Client: The target is the alpha fucosidase A-like C-terminal domain-containing protein from rosids: MQLYTSFSAAVAEMLVQSTTKDLYLLPALPRDKWANGCVKGLKARGGVTVNICWQEGDLEEFGLWSMEENSVKRLHYRGTTITAKISTGKVYTFNRRLKCVKTYSL

The starting nanobody, numbered sequentially, is: DVQLVESGGGVVQPGGSLRLSCVASGYTSSLLSTGWYRQAPGKEREKVAHILSDGRIFYADSAKGRFTISRDESKNTVYLQMNSLRPEDTAAYYCRALLLWSFREYWGQGTLVTVSS

The two are predicted to dock like this:
Amino acid sequence: MQLYTSFSAAVAEMLVQSTTKDLYLLPALPRDKWANGCVKGLKARGGVTVNICWQEGDLEEFGLWSMEENSVKRLHYRGTTITAKISTGKVYTFNRRLKCVKTYSL
Amino acid sequence: DVQLVESGGGVVQPGGSLRLSCVASGYTSSLLSTGWYRQAPGKEREKVAHILSDGRIFYADSAKGRFTISRDESKNTVYLQMNSLRPEDTAAYYCRALLLWSFREYWGQGTLVTVSS
Repeated sequence: MQLYTSFSAAVAEMLVQSTTKDLYLLPALPRDKWANGCVKGLKARGGVTVNICWQEGDLEEFGLWSMEENSVKRLHYRGTTITAKISTGKVYTFNRRLKCVKTYSL
Repeated sequence: DVQLVESGGGVVQPGGSLRLSCVASGYTSSLLSTGWYRQAPGKEREKVAHILSDGRIFYADSAKGRFTISRDESKNTVYLQMNSLRPEDTAAYYCRALLLWSFREYWGQGTLVTVSS
């Protein structure tokens, strides 16, 4: 994946858009030009940090953690929405079908 | 791969202090979290503290107010300053690192802390 240093905020919004409670995954990914990629440690709104990877234009893996507060987040990808309960100090990972497949302690 | 080496353990009287060090080597630029766990005889290993690559810190309730975790980036070293030590702090203390990219864990061999009168 190629990052634009002078446009890093705009690139981040192509990969993850967020509010306090909602995370929209790959909402504006230019799939023809960025077929595969991975961004890790991306800060989002609502006190969370994320890892996001994609392969052949589609979500491959999504990771999510917070140190601020327990919360409930809605994850949105291609019309699918799931709810994730987030405890502080834990990392939650999701596969391409938005199933939580592993957790880790920070 | 990451290698972690702890030092600074020893025997101390109640109320005393020790500073533990964890020196990381290998591919350390990808660490998400570095911290300390401890395991007392007959007990499960428990988290004591961690520090994230962005500087955010966590302390377990048993450590709050008495222990301080810190990091010296130039030495790839994370410290645990333990003050006001109690007999119940007696344990093997292990450094633990978590990678950002894979969430793979690495553990040190441990350093023994004994608090006794």

Consultant: All structures and binding outcomes here come from computation, not measurement.

Client: The first mutant swaps D to T at position 54 in CDR2 and L to H at position 100 in CDR3. D54 forms a salt bridge with the target's K43, while L100 lies against its K40 and W65 and makes a backbone hydrogen bond to its N51. Does affinity improve?

Consultant: No, predicted affinity drops sharply, and no reliable pose emerges. Losing the charge pair or making a greasy contact more polar could each be responsible.

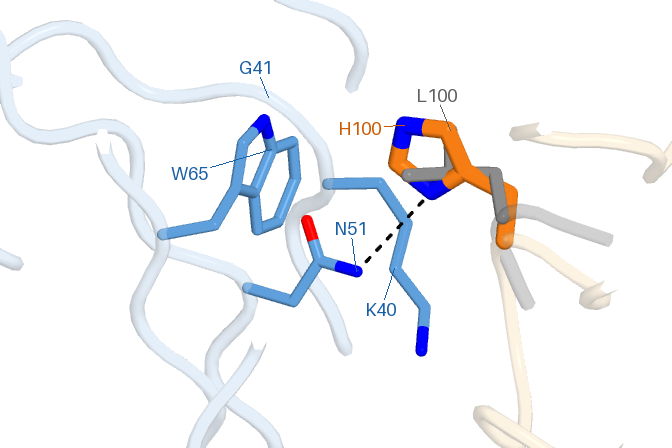
L to H at position 100 beside the target's K40, N51 and W65, with the old side chain gray, the new one orange and target residues blue. In every panel, a dashed line is a polar contact in that particular model; the text goes by what most predictions agree on, which may be fewer bonds.

Client: Next come I to F at position 57 in CDR2 and S to Y at position 102 in CDR3. I57 grazes the target's M67, and S102 its K40 and Y104. Any binding penalty?

Consultant: Yes, a predicted penalty. Neither ring gains a firm contact. The binder's F103 adds a backbone hydrogen bond to the target's Y104, but H50 leaves the target's M67 and D54 loses its salt bridge, suggesting a shifted fit.

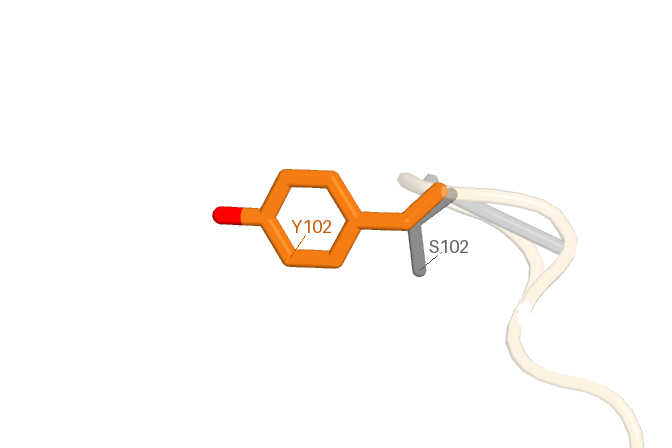
S to Y at position 102, with no target residue near enough to draw.

Client: Take S to K at position 33 in CDR1 and F to A at position 103 in CDR3. S33 touches the target's last residue, L106, and F103 covers its W65, V91, T93 and Y104. Where does this mutant stand?

Consultant: Far behind the parent in the predictions, without a dependable pose. Alanine probably leaves that broad patch uncovered, and lysine may crowd L106.

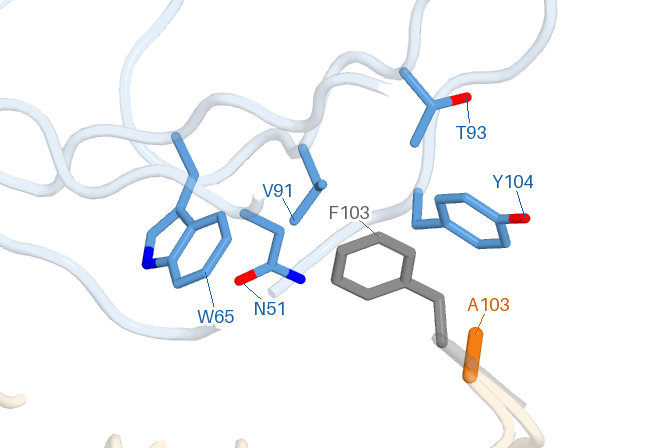
F to A at position 103, overlaid on the parent's pose near the target's W65, V91, T93 and Y104.

Client: Consider L to S at position 32 in CDR1 and L to K at position 100. Both leucines rest on the target's W65, and L32 also meets its L106. Is this a gain-of-binding mutant?

Consultant: No, it is predicted to lose heavily, and its placement is uncertain. Both swaps likely strip nonpolar cover from W65, and the new lysine may repel the target's K40.

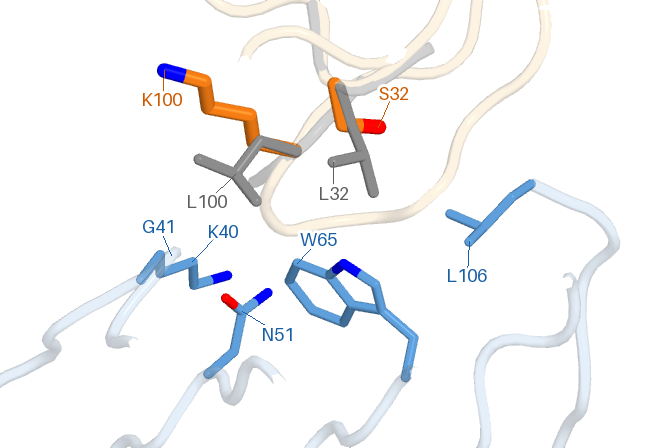
L to S at position 32 and L to K at position 100, overlaid on the parent's pose by the target's K40, W65 and L106.

Client: In CDR3, swap L to N at position 98 and W to L at position 101. L98 touches the target's L106; W101 leans on its K40 and bonds to it through the backbone. Claim: this beats the parent. Agree?

Consultant: Disagree; modelled binding is much worse, with no trustworthy pose. Polar asparagine seems a poor neighbor for L106, though the swaps cannot be separated.

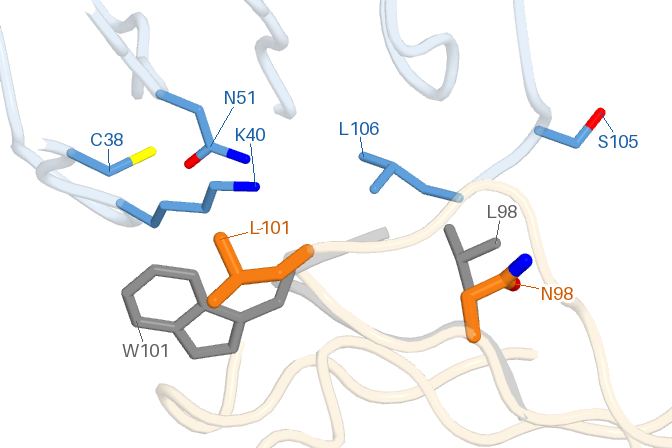
L to N at position 98 and W to L at position 101, overlaid on the parent's pose near the target's K40 and L106.

Client: Now pair W to L at position 101 with F to V at position 103, replacing the rings on the target's K40 and its W65 patch. Does affinity improve?

Consultant: No, computed affinity falls steeply. L101 meets the target's C38 instead of K40. V103 keeps T93 and Y104, adding a backbone bond to the latter, but misses W65 and V91. The binder's H50 also leaves M67, and D54's salt bridge breaks. Valine may be too short to span the patch.

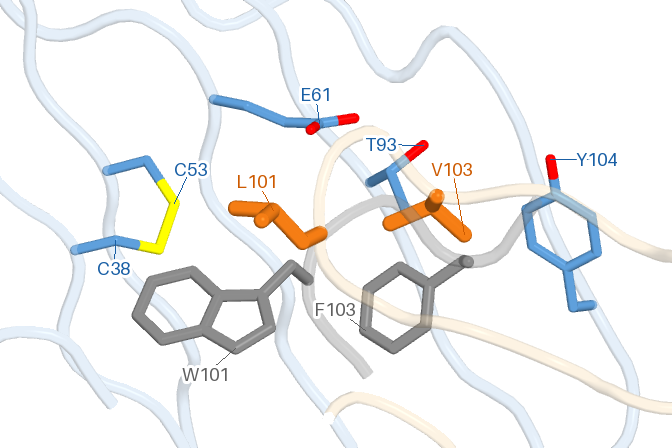
W to L at position 101 and F to V at position 103, with the parent overlaid on the new pose near the target's C38, T93 and Y104.

Client: Any penalty from S to V at position 33 and L to S at position 100, which contact the target's L106 and its K40 and W65, respectively?

Consultant: Yes, a large predicted penalty, and no convincing pose. Serine probably cannot replace leucine's packing, while branched valine may fit poorly against L106.

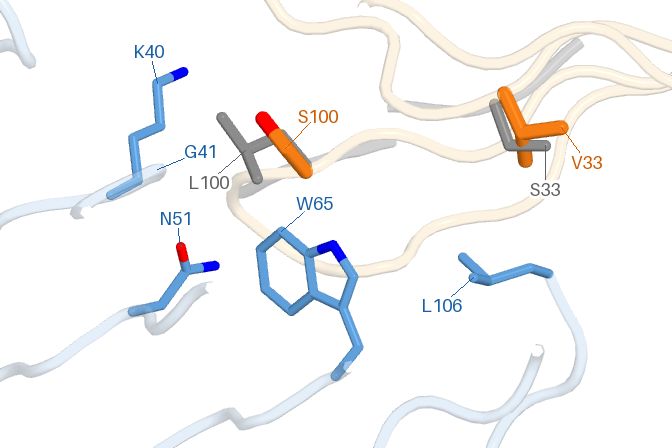
S to V at position 33 and L to S at position 100 near the target's K40, W65 and L106.

Client: In CDR2, swap L to R at position 52 and R to G at position 56. L52 sits on the target's M67 and L106. R56 touches M67, pairs with the target's E68 and lies near its like-charged K43. Where does this stand?

Consultant: Far behind the parent, by prediction, with no settled pose. Arginine presumably suits those nonpolar partners badly, and glycine gives up the side-chain contacts at 56.

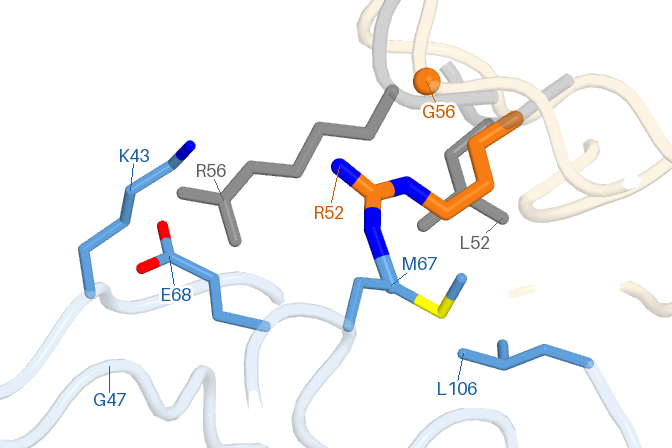
L to R at position 52 and R to G at position 56 near the target's K43, M67, E68 and L106.

Client: Try L to I at position 31 in CDR1 and W to D at position 101. L31 has no lasting target contact, and W101 lies along the target's K40. Is this a gain?

Consultant: Yes, it gains predicted binding and becomes the parent. D101 keeps the backbone bond to K40 without the ring's packing, I31 still makes no steady contact, and R56 loses its bridge to the target's E68. A negative charge near K40 may help, but no salt bridge appears there, and neither swap is isolated.

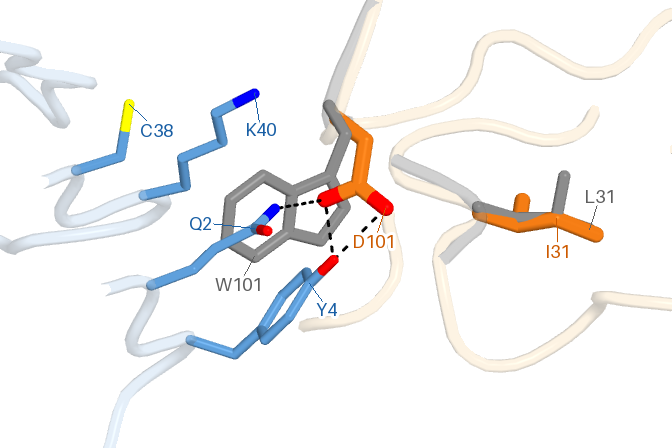
L to I at position 31 and W to D at position 101, with the target's Q2, Y4, C38 and K40.

Client: In CDR2, swap H to L at position 50 and I to W at position 57. H50 touches the target's M67 and L106 and hydrogen-bonds to L106's backbone; I57 brushes M67. Claim: this binds better. Agree?

Consultant: Agree, it is modelled to bind better, so both swaps carry forward. L50 retains only the packing on L106, and W57 still just brushes M67. A greasier neighbor may suit L106, but the contacts don't explain the gain.

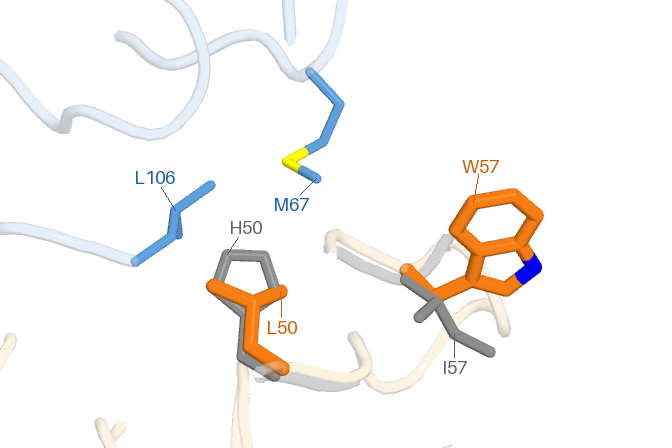
H to L at position 50 and I to W at position 57 beside the target's M67 and L106.

Client: Next are R to V at position 56 and F to Y at position 103. R56 touches the target's M67 near K43, and F103 covers the W65 patch. Does affinity improve?

Consultant: No, predicted affinity is steady, and the parent stays. V56 keeps M67 without the like-charge pairing. Y103 loses W65, holds the rest of the patch and hydrogen-bonds to the target's N51. The binder's F58 and D101 gain packing on M67 and K40, respectively. Gains and losses may cancel.

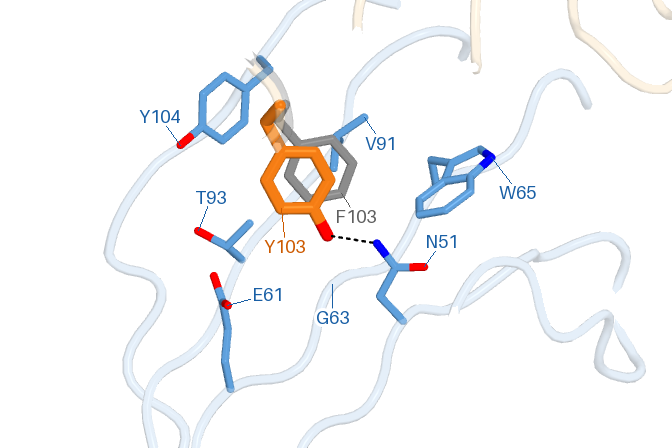
F to Y at position 103 among the target's N51, W65, V91, T93 and Y104.

Client: Any penalty from W to V at position 57 and F to L at position 58, both of which only skim the target's M67?

Consultant: None predicted, and no bonus either, so neither is kept. V57 still skims M67, L58 reaches the target's T88, and L50 picks up M67. These edge positions seem not to need rings.

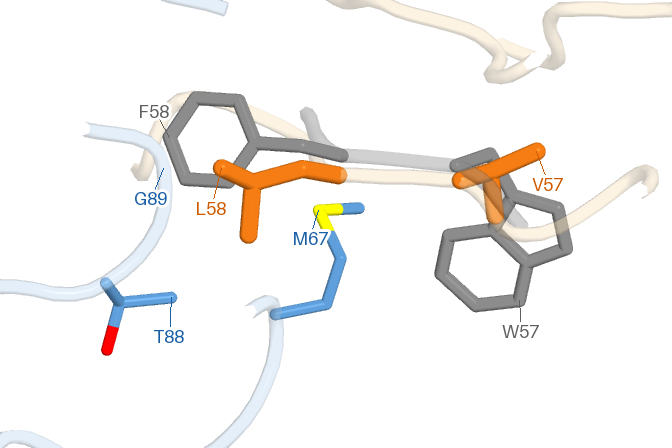
W to V at position 57 and F to L at position 58 near the target's M67, T88 and G89.

Client: Both S33 and L50 touch the target's L106. Where do S to K at position 33 and L to I at position 50 leave us?

Consultant: Far behind the parent in computed binding, with the pose unresolved. Lysine at 33 again accompanies a large loss, suggesting limited room, though isoleucine's branching could also matter.

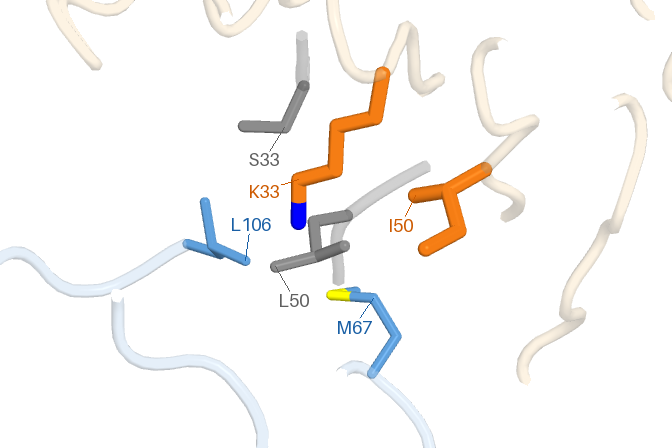
S to K at position 33 and L to I at position 50 by the target's M67 and L106.

Client: Take L to V at position 100 and F to L at position 103. L100 contacts the target's K40, G41, N51 and W65, and F103 covers the adjoining patch. Is this a gain?

Consultant: No, it loses a great deal of predicted binding. V100 keeps N51 and W65 but misses K40 and G41. L103 touches N51, W65 and V91 and holds Y104 only by a backbone bond. D101 gains a salt bridge to K40 and R56 a bond to M67's backbone, but D54 loses K43 and the binder's R96 loses its bond to L106. Smaller side chains probably unsettle the fit.

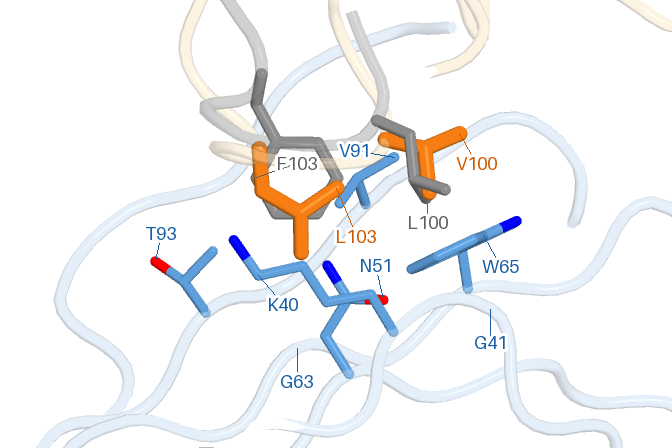
L to V at position 100 and F to L at position 103 among the target's K40, N51, W65 and V91.

Client: Swap S to A at position 33, beside the target's L106, and L to W at position 100, between its K40 and W65. Claim: this binds better. Agree?

Consultant: Disagree; it is expected to bind far worse and finds no reliable pose. Tryptophan may overfill leucine's space, or serine's hydroxyl may matter.

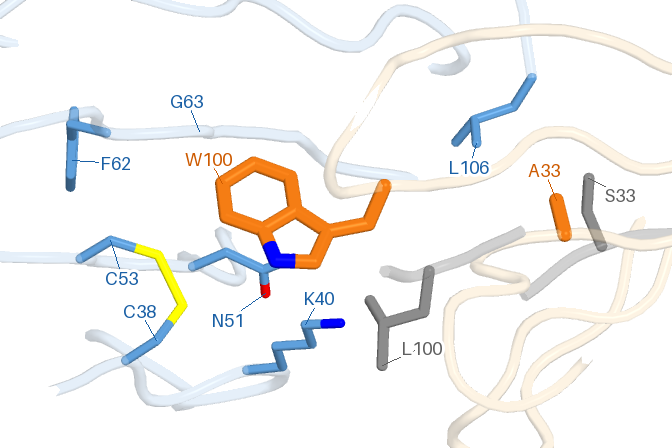
S to A at position 33 and L to W at position 100, with the target's K40, N51 and L106.

Client: In CDR2, try L to F at position 50 and S to N at position 53. L50 rests on the target's L106, while S53 has no stable contact. Does affinity improve?

Consultant: Yes, predicted affinity improves, making this the parent. F50 covers the target's M67 as well as L106, N53 stays out of steady contact, and D101 gains packing on K40. A nonpolar ring spanning both residues plausibly helps, though N53 could contribute indirectly.

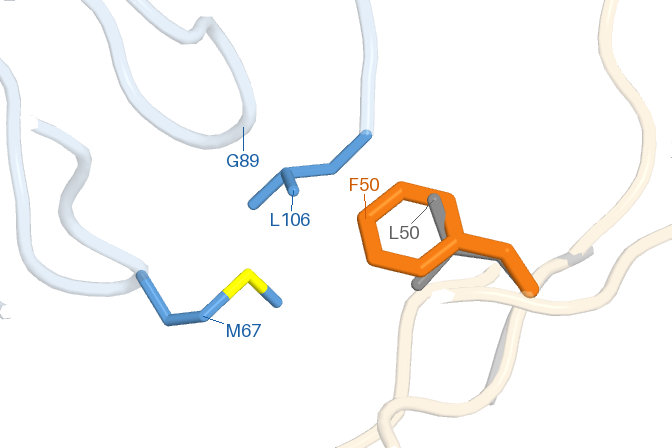
L to F at position 50 beside the target's M67, G89 and L106.

Client: Any penalty from L to I at position 32 and L to E at position 98? Both leucines touch the target's L106, and L32 also meets its W65.

Consultant: Yes, a severe modelled penalty, with no credible pose. Burying a charge against L106 is probably costly, and isoleucine may fit differently.

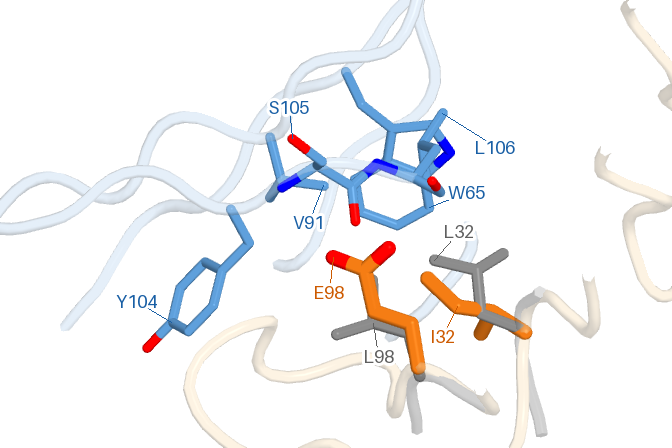
L to I at position 32 and L to E at position 98, overlaid on the parent's pose near the target's W65 and L106.

Client: Which design is best overall?

Consultant: The one carrying I31, F50, N53, W57 and D101. It has a confidently modelled interface and is predicted to bind far better than the start: DVQLVESGGGVVQPGGSLRLSCVASGYTSSILSTGWYRQAPGKEREKVAFILNDGRWFYADSAKGRFTISRDESKNTVYLQMNSLRPEDTAAYYCRALLLDSFREYWGQGTLVTVSS

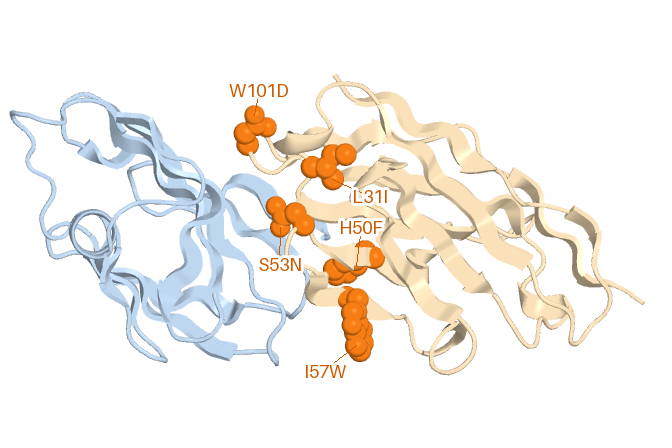
The final complex, with the target pale blue, the binder pale orange and side chains that differ from the start as orange spheres.

Client: What does this target want from a binder?

Consultant: The predictions favor nonpolar cover for the target's W65, M67 and L106, supplied by the binder's L32, F50, L52, L98 and L100, with small S33 beside L106. Position 103 does best with an aromatic ring over the target's V91, T93 and Y104. Polar anchors complete the interface: D54 pairs with the target's K43, R96 bonds to the backbone of its S105 and L106, and D101 holds its K40 through a backbone bond. Binder positions 56 to 58 look more forgiving.

Since swaps come in pairs, individual effects remain inferences. Still, the predictions argue against polar or charged replacements for those leucines, resizing L100, shrinking F103, or putting a long side chain at 33.